The target was a pentatricopeptide repeat-containing protein from Mesangiospermae.

Target sequence: MPSADHYGIMVYLLGRAGRLDKAHGLIKSMPMRPNVGVWGALLLTCQLHSNVELGEIAAQHCIEMEPDSSGYCSLLANIYASAERWDDAKRLRKMMEETKLTKTPGCSWMEST

Starting antibody Fv, numbered sequentially along its heavy (H:) and light (L:) chains: VH: EVQLVESGGGLIQPGGSLRLSCAASGLTLSGYLMSWVRQAPGKGLEWVSVIYIIGKTDYADSVKGRFTISRDNSKNTLYLQMNSLRAEDTAVYYCARLDDSDISWGQGTLVTVSS VL: DIQMTQSPSSLSASVGDRVTITCQASQDINDVLNWYQQKPGKAPKLLIYDASSLQTGVPSRFSGSGSGTDFTFTISSLQPEDIATYYCQQLLDVPWTFGQGTRLEIK

Predicted starting complex, target first:
């Protein structure tokens, strides 16, 4: 049976090839719980292809698993910028700065959608 | 009608340079992966290069350092700059637009590298 | 790099025959494999994507199957217009390698 790490490699390759919906489908079909590396692979490749919708989903999972990490919000802001979603990128970066000042975990704006 | 039309092929001496163009009509190149594929006379298909939506590029080892893929979205045109050409680069060069479930191909342009 | 081994390299069959062509990948490519038809002097034409999904407008006599490393392309009843060279291609990881091709002829 493939390990979670094997799934992460496959998700990264599918996403890099532009098959982001297929990569997401593979995650949903995993027989064990996806680790943050698996969701992180999808998030990284969403940046490569400017895929906002799947980038938001992947980032939410990564942030829930590692709420003290600031890297996932930064990746999502880059995705918004690459898709010319400048207001969303700016809004997220402002929230990240406020989070550092208050030690509030994650990107709470994602829970309202 | 959707069309990809390659141009810029011809006869060139070894060590020379050519720039291939792939002009699109009826479709846009922005927002899609674009690729070059070549076929030597009487031989099989060989992948050459890809350009991703954000502009990152990848190349076959046989052309890396000599060929540069690029695009100009304002002209809806894909390019392949080929430098330091060798006899083994002789081929018909196709451009392709990759969609999730489809690939659109051009008709090809012949590049012949010979003394 | 992922190597694609296509068999056979050439094949003769009669109209109405079932034709089978195989591709083997050197590593797991899931189902990220396309099949193309190429007639002399023409660009390749996509027939099947993702190993088994038939492209719009392609006759139902064409089919594909497989996942992982072993893939099969089938023409259920060969027609005269199916004379061509057929290629598989993996599109999982660059370089996006092709099989060497199968030249199909009518007896």
């Amino acid at each position: 049976m493939p390990s979670a790490d094997h799934y992460g490699i496959m998700v990264y390759l599918l996403g890099r090839a532009g098959r982001l919906d297929k990569a997401h489908g593979l995650i949903k079909s995993m027989p064990m719980r996806p680790n943050v590396g698996v969701w992180g692979a999808l998030l990284l490749t969403c940046q490569l292809h400017s895929n906002v919708e799947l980038g938001e989903i992947a980032a939410q999972h990564c942030i829930e698993m590692e709420p003290d990490s600031s890297g996932y919000c930064s990746l999502l802001a880059n995705i918004y910028a690459s898709a010319e979603r400048w207001d969303d990128a700016k809004r997220l970066r402002k929230m990240m700065e406020e989070t550092k000042l208050t030690k509030t975990p994650g990107c709470s704006w994602m829970e309202s959608t | 009608e959707v069309q990809l039309v390659e141009s810029g092929g011809g006869l060139i001496q070894p060590g020379g340079s050519l720039r291939l163009s792939c002009a699109a009509s009826g479709l846009t190149l922005s927002g899609y992966l674009m690729s070059w594929v070549r076929q030597a006379p009487g031989k099989g298909l060989e992948w050459v290069s890809v350009i991703y939506i954000i502009g990152k590029t990848d190349y076959a080892d046989s052309v890396k350092g000599r060929f540069t893929i690029s695009r100009d979205n304002s002209k809806n045109t894909l390019y392949l700059q080929m430098n330091s050409l060798r006899a083994e680069d002789t081929a018909v060069y196709y451009c392709a637009r990759l969609d999730d479930s489809d690939i659109s191909w051009g008709q090809g342009t012949l590049v012949t590298v010979s003394s | 790099d992922i190597q694609m081994t296509q068999s056979p390299s050439s094949l003769s069959a009669s109209v109405g025959d079932r034709v089978t062509i195989t591709c083997q990948a050197s590593q797991d490519i899931n189902d990220v494999l396309n099949w193309y038809q190429q007639k002399p002097g023409k660009a390749p034409k996509l027939l099947i994507y993702d190993a088994s999904s038939l492209q719009t407008g392609v006759p139902s006599r064409f089919s594909g199957s497989g996942s992982g490393t072993d893939f099969t392309f089938t023409i259920s009843s060969l027609q005269p217009e199916d004379i061509a060279t057929y290629y598989c291609q993996q599109l999982l990881d660059v370089p996006w390698t092709f099989g060497q091709g199968t030249r199909l002829e009518i007896k």

All structures and binding outcomes here are predictions resting on computed interface scores, not on experiments.

## Trial 1

The swap L:D28G was inferior by the score to the starting design, which remained the current lead. In CDR-L1, the aspartate had rested against target M10, whereas the glycine variant could not be placed reliably. Glycine removes the side chain and loosens the backbone, either of which may have mattered.

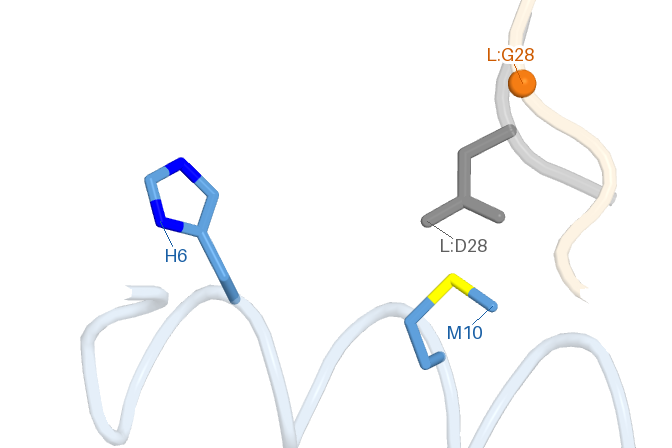
L:D28G near target H6 and M10, with the old side chain gray, the new one orange and target residues blue. Throughout, dashed lines are the polar contacts of just the one model drawn; the description keeps to bonds found in a majority of the models.

## Trial 2

Together, H:L33W/H:D100N/L:L91V/L:D93N scored as inferior, and the modelled binding position was uncertain. H:L33 had contacted target H49, and L:L91 had grazed A17. H:D100 and L:D93 had formed salt bridges with target R19 and R16. Asparagine cannot preserve such charge pairs, although no single swap could be blamed.

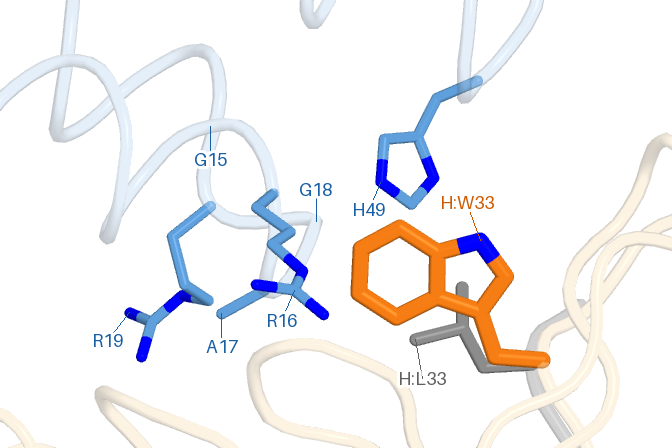
H:L33W overlaid on the earlier pose, near target A17, G18 and H49.

## Trial 3

H:I53V proved far superior by the score and became the current lead. This CDR-H2 position touched target H49 both before and after. The new contacts were on the other chain, where L:N30 met target M10 and L:W96 met A17. Removing one methylene group may have let the whole antibody settle more snugly.

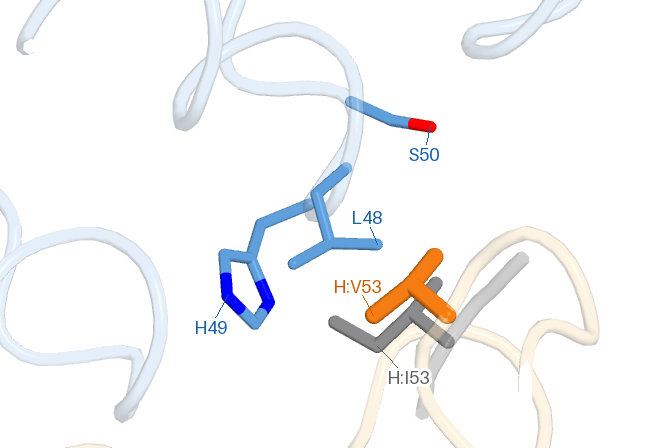
H:I53V beside target L48, H49 and S50.

## Trial 4

The score rated H:I54R/L:D28E/L:L92G/L:D93S far inferior to the current lead, and no dependable pose emerged. H:I54 had lain against target L48, L:L92 against M10, L13 and L14, and L:D93 against L13, while L:D28 had only brushed the target. Trading two hydrophobic side chains for arginine and glycine plausibly weakened both nonpolar patches.

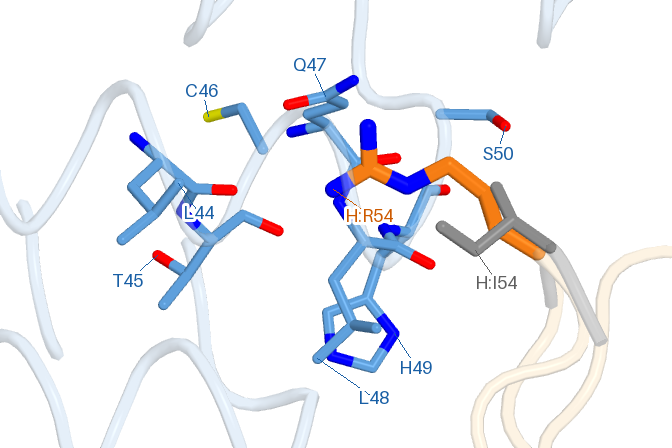
H:I54R overlaid on the earlier pose, near target Q47, L48 and H49.

## Trial 5

With L:N30L, the design was superior by the score, and the swap was carried forward. The CDR-L1 asparagine had touched only target M10. Leucine reached L14 as well, although L:L92 lost its own contact with M10. A nonpolar side chain probably suited this greasy helical surface better than an amide did.

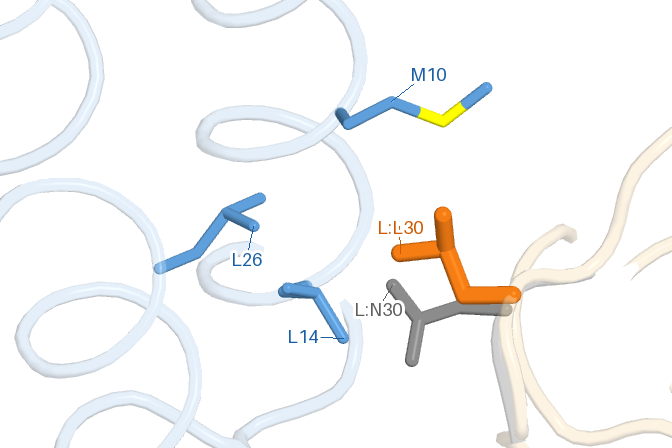
L:N30L with target M10, L14 and L26.

## Trial 6

H:V53I, which restored the original residue, was inferior by the score and was dropped. Both side chains touched target H49, so the contacts did not explain the difference. Still, valine had now outscored isoleucine in two backgrounds, suggesting limited room here.

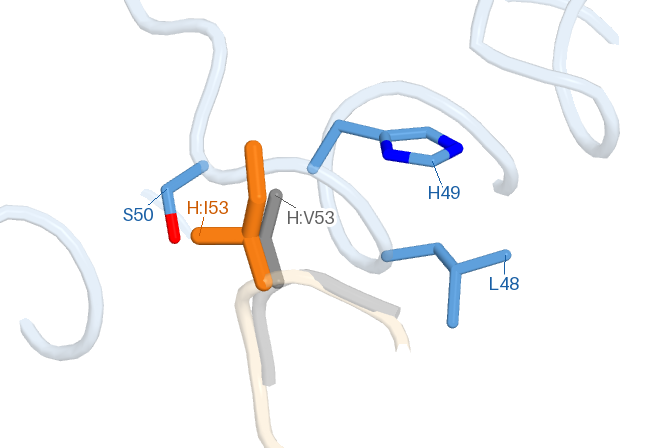
H:V53I beside target L48, H49 and S50.

## Trial 7

H:K56Q/H:L98N/L:L91M/L:D93S scored as superior and became the current lead. Glutamine kept the contact that H:K56 had made with target L48, while removing a positive charge near R16. H:98 had no stable contact in either form, L:91 still grazed target A17, and L:93 loosened its touch on L13.

Elsewhere, H:L33 exchanged target G18 for A17, H:I54 gained Q47, and L:L30 lost L14. Relief of charge repulsion was a reasonable explanation for the gain, but no swap was tested alone.

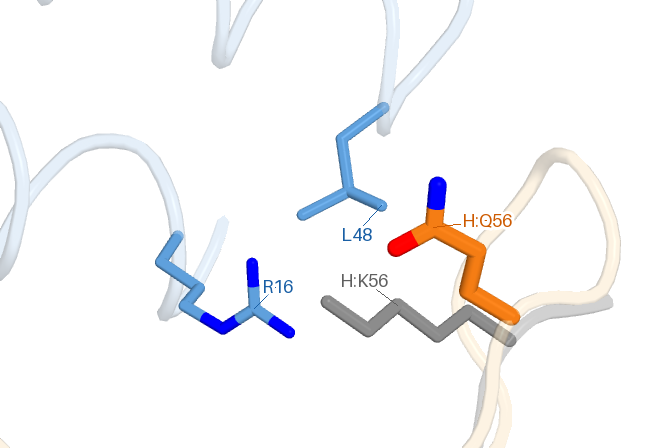
H:K56Q with target R16 and L48.

## Trial 8

L:L92F was about level with the current lead by the score and was not kept. In CDR-L3, leucine had covered target L13 and L14, whereas phenylalanine covered M10 and L13. One hydrophobic contact apparently compensated for another.

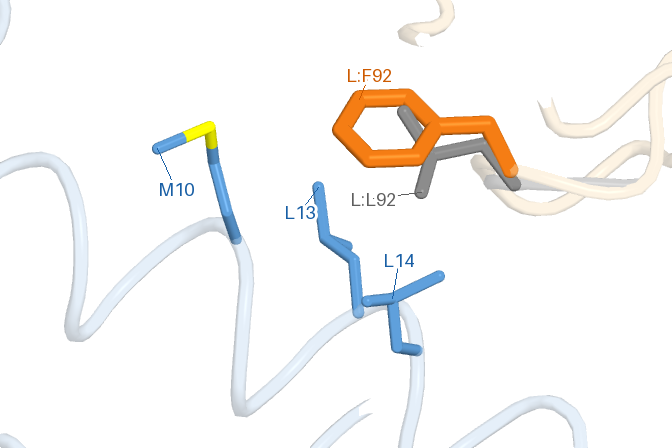
L:L92F with target M10, L13 and L14.

## Trial 9

The combination H:Y52K/H:S101H/L:V32L/L:L92F was far inferior by the score. H:Y52 had hydrogen-bonded to target R16 and nestled against R16, L48 and H49, but lysine held no lasting contact. H:101 still skimmed target R19. L:L32 added R19 and K22 to the valine's L14 contact, while L:F92 only brushed L13 and A17.

The antibody shifted, gaining contacts with target S50, R19 and L13, but H:L33 and H:V53 both left H49, and H:L33 also left A17. Since L:L92F alone had been tolerated, replacing the aromatic ring with a positive charge near R16 was a likely, though unproven, contributor.

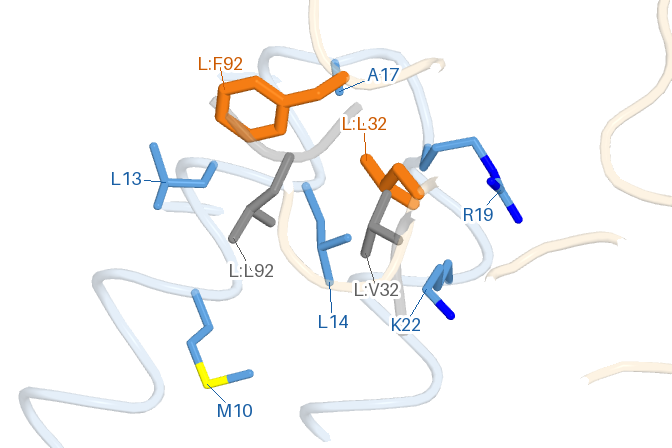
L:V32L and L:L92F near target L13, L14, R19 and K22.

## Trial 10

By the score, H:S101V/L:V32S/L:D50S/L:L92I was far inferior, and its placement was unreliable. H:S101 had been peripheral, but L:V32 and L:L92 had both covered target L14. In CDR-L2, L:D50 had formed salt bridges with target R19 and K22. The two serines removed hydrophobic bulk and negative charge at once, so their effects could not be separated.

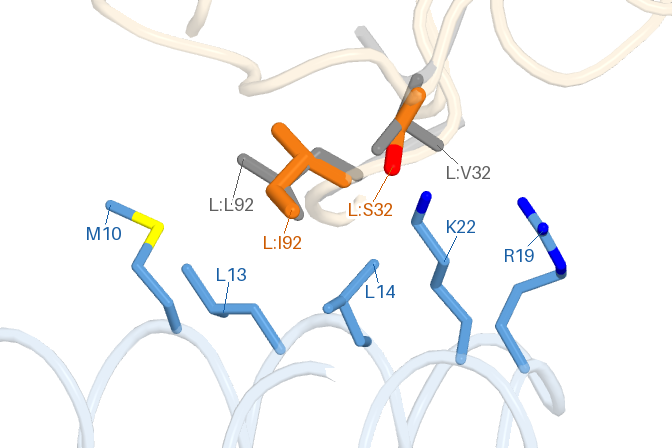
L:L92I and L:V32S near target L13, L14, R19 and K22.

## Trial 11

On its own, L:D50K came out far inferior by the score, with no trustworthy model of the complex. The aspartate had paired with both target R19 and K22. Lysine could form neither salt bridge and would presumably be repelled by both residues.

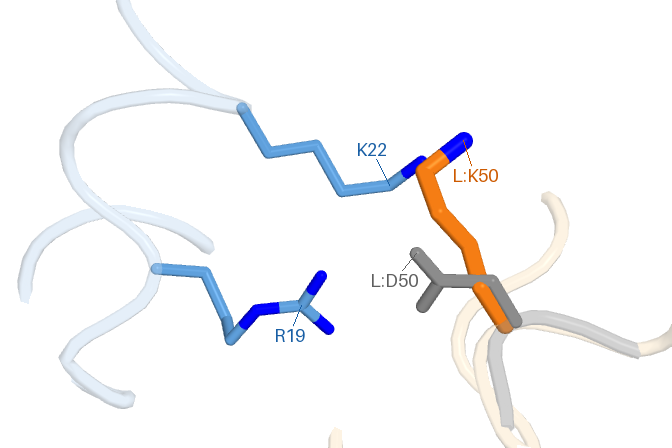
L:D50K overlaid on the earlier pose, beside target R19 and K22.

## Trial 12

H:Y52F scored roughly on a par with the current lead, which was retained. Phenylalanine lost the hydrogen bond to target R16 and the contact with H49, yet still lay against R16 and L48. The ring therefore seemed to matter more than its hydroxyl group.

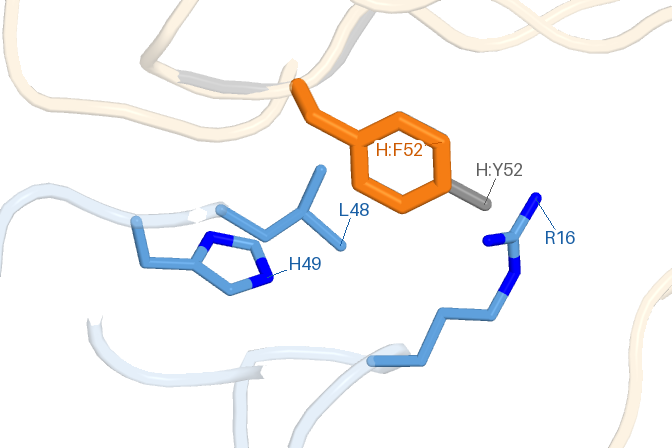
H:Y52F with target R16, L48 and H49.

## Trial 13

H:L33R/H:S101E/L:D50E/L:S93Y gave a far inferior score and could not be positioned with confidence. H:L33 had sat against target A17 and H49, where a long, charged arginine might fit poorly. Glutamate kept the charge of L:D50 but lengthened its reach, and the other swaps enlarged two lightly contacting serines. Whether glutamate alone would serve remained unknown.

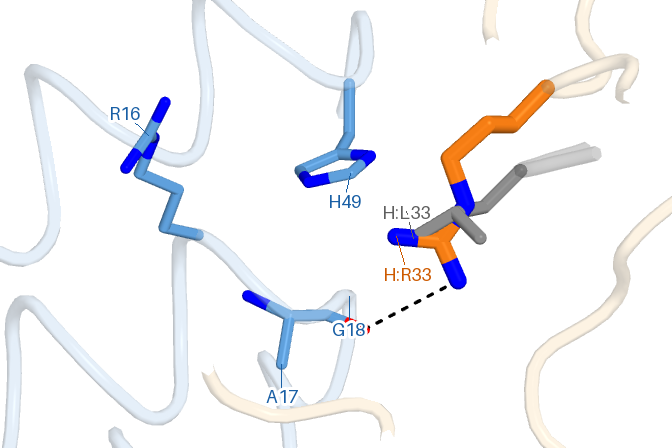
H:L33R near target R16, A17, G18 and H49.

## Trial 14

The variant H:L33W/H:Y52L/H:D100W/L:D50S was far inferior by the score, and its pose was unresolved. It removed the aspartates that had paired with target R19 from CDR-H3 and CDR-L2. It also gave up the ring beside R16 and added bulk near A17 and H49. Any of these could have contributed.

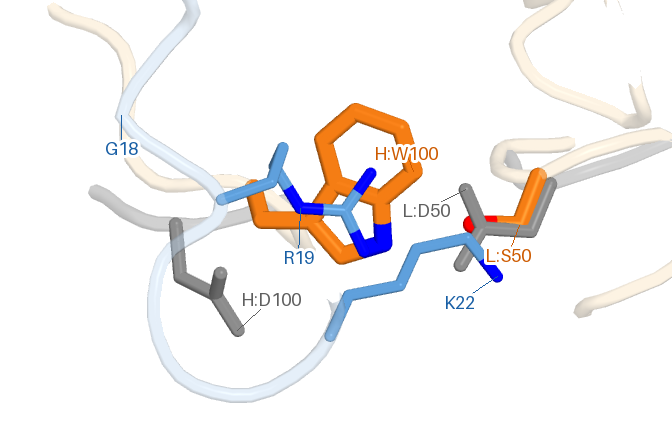
H:D100W and L:D50S overlaid on the earlier pose, near target G18, R19 and K22.

## Trial 15

L:D50P scored as far inferior, leaving no reliable binding arrangement. Proline could not replace the salt bridges to target R19 and K22, and may also have distorted the loop. That both a neutral and a positive replacement fared so poorly pointed to the value of the aspartate itself.

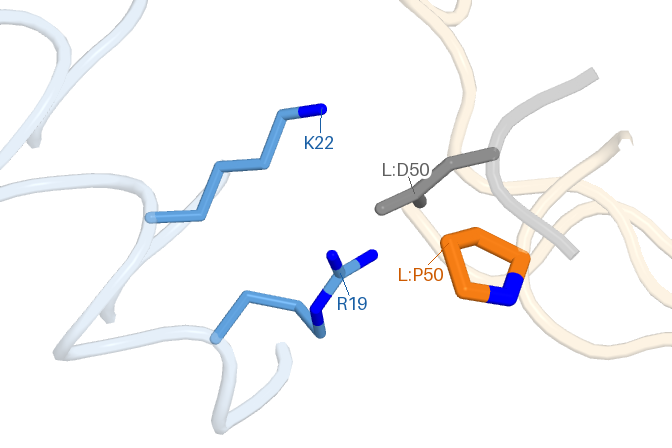
L:D50P beside target R19 and K22.

## What the target favors

The best design came from trial 7 and carried H:I53V/H:K56Q/H:L98N/L:N30L/L:L91M/L:D93S. It was far superior to the start by the score, with a confidently predicted interface.

Final sequence: VH: EVQLVESGGGLIQPGGSLRLSCAASGLTLSGYLMSWVRQAPGKGLEWVSVIYVIGQTDYADSVKGRFTISRDNSKNTLYLQMNSLRAEDTAVYYCARNDDSDISWGQGTLVTVSS VL: DIQMTQSPSSLSASVGDRVTITCQASQDILDVLNWYQQKPGKAPKLLIYDASSLQTGVPSRFSGSGSGTDFTFTISSLQPEDIATYYCQQMLSVPWTFGQGTRLEIK

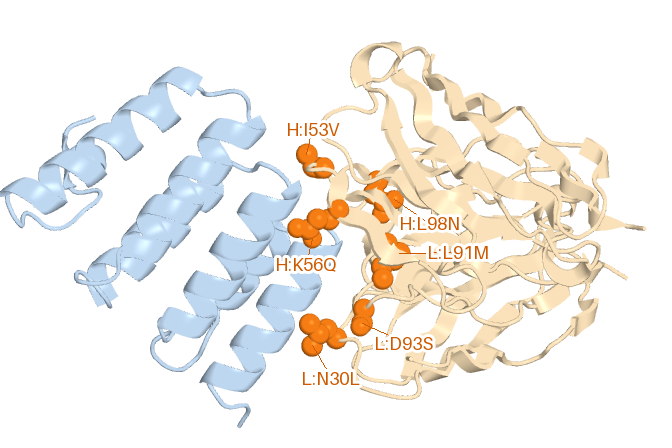
The final complex, with the target pale blue, the antibody pale orange and side chains that differ from the start as orange spheres.

The predictions favored acidic partners for the target's basic residues: L:D50 for R19 and K22, H:D100 for R19, L:D31 for K22 and H:D58 for R16. Of these, only L:D50 was tested alone. They also favored nonpolar cover for target M10, L13, L14 and A17, supplied by L:L30, L:V32, L:L92, L:W96 and H:L33, with phenylalanine tolerated at L:92.

Around target L48 and H49, the preferred set was an aromatic ring at H:52, a compact valine at H:53, and H:I54, which also made a backbone hydrogen bond to L48. Neutral H:Q56 suited the neighborhood of R16, on evidence from a combined trial.

The scores argued against replacing L:D50, enlarging H:V53 or placing glycine at L:28. More tentatively, they disfavored added positive charge in CDR-H2, bulky residues at H:33, and stripping hydrophobic side chains from the patch around target L14.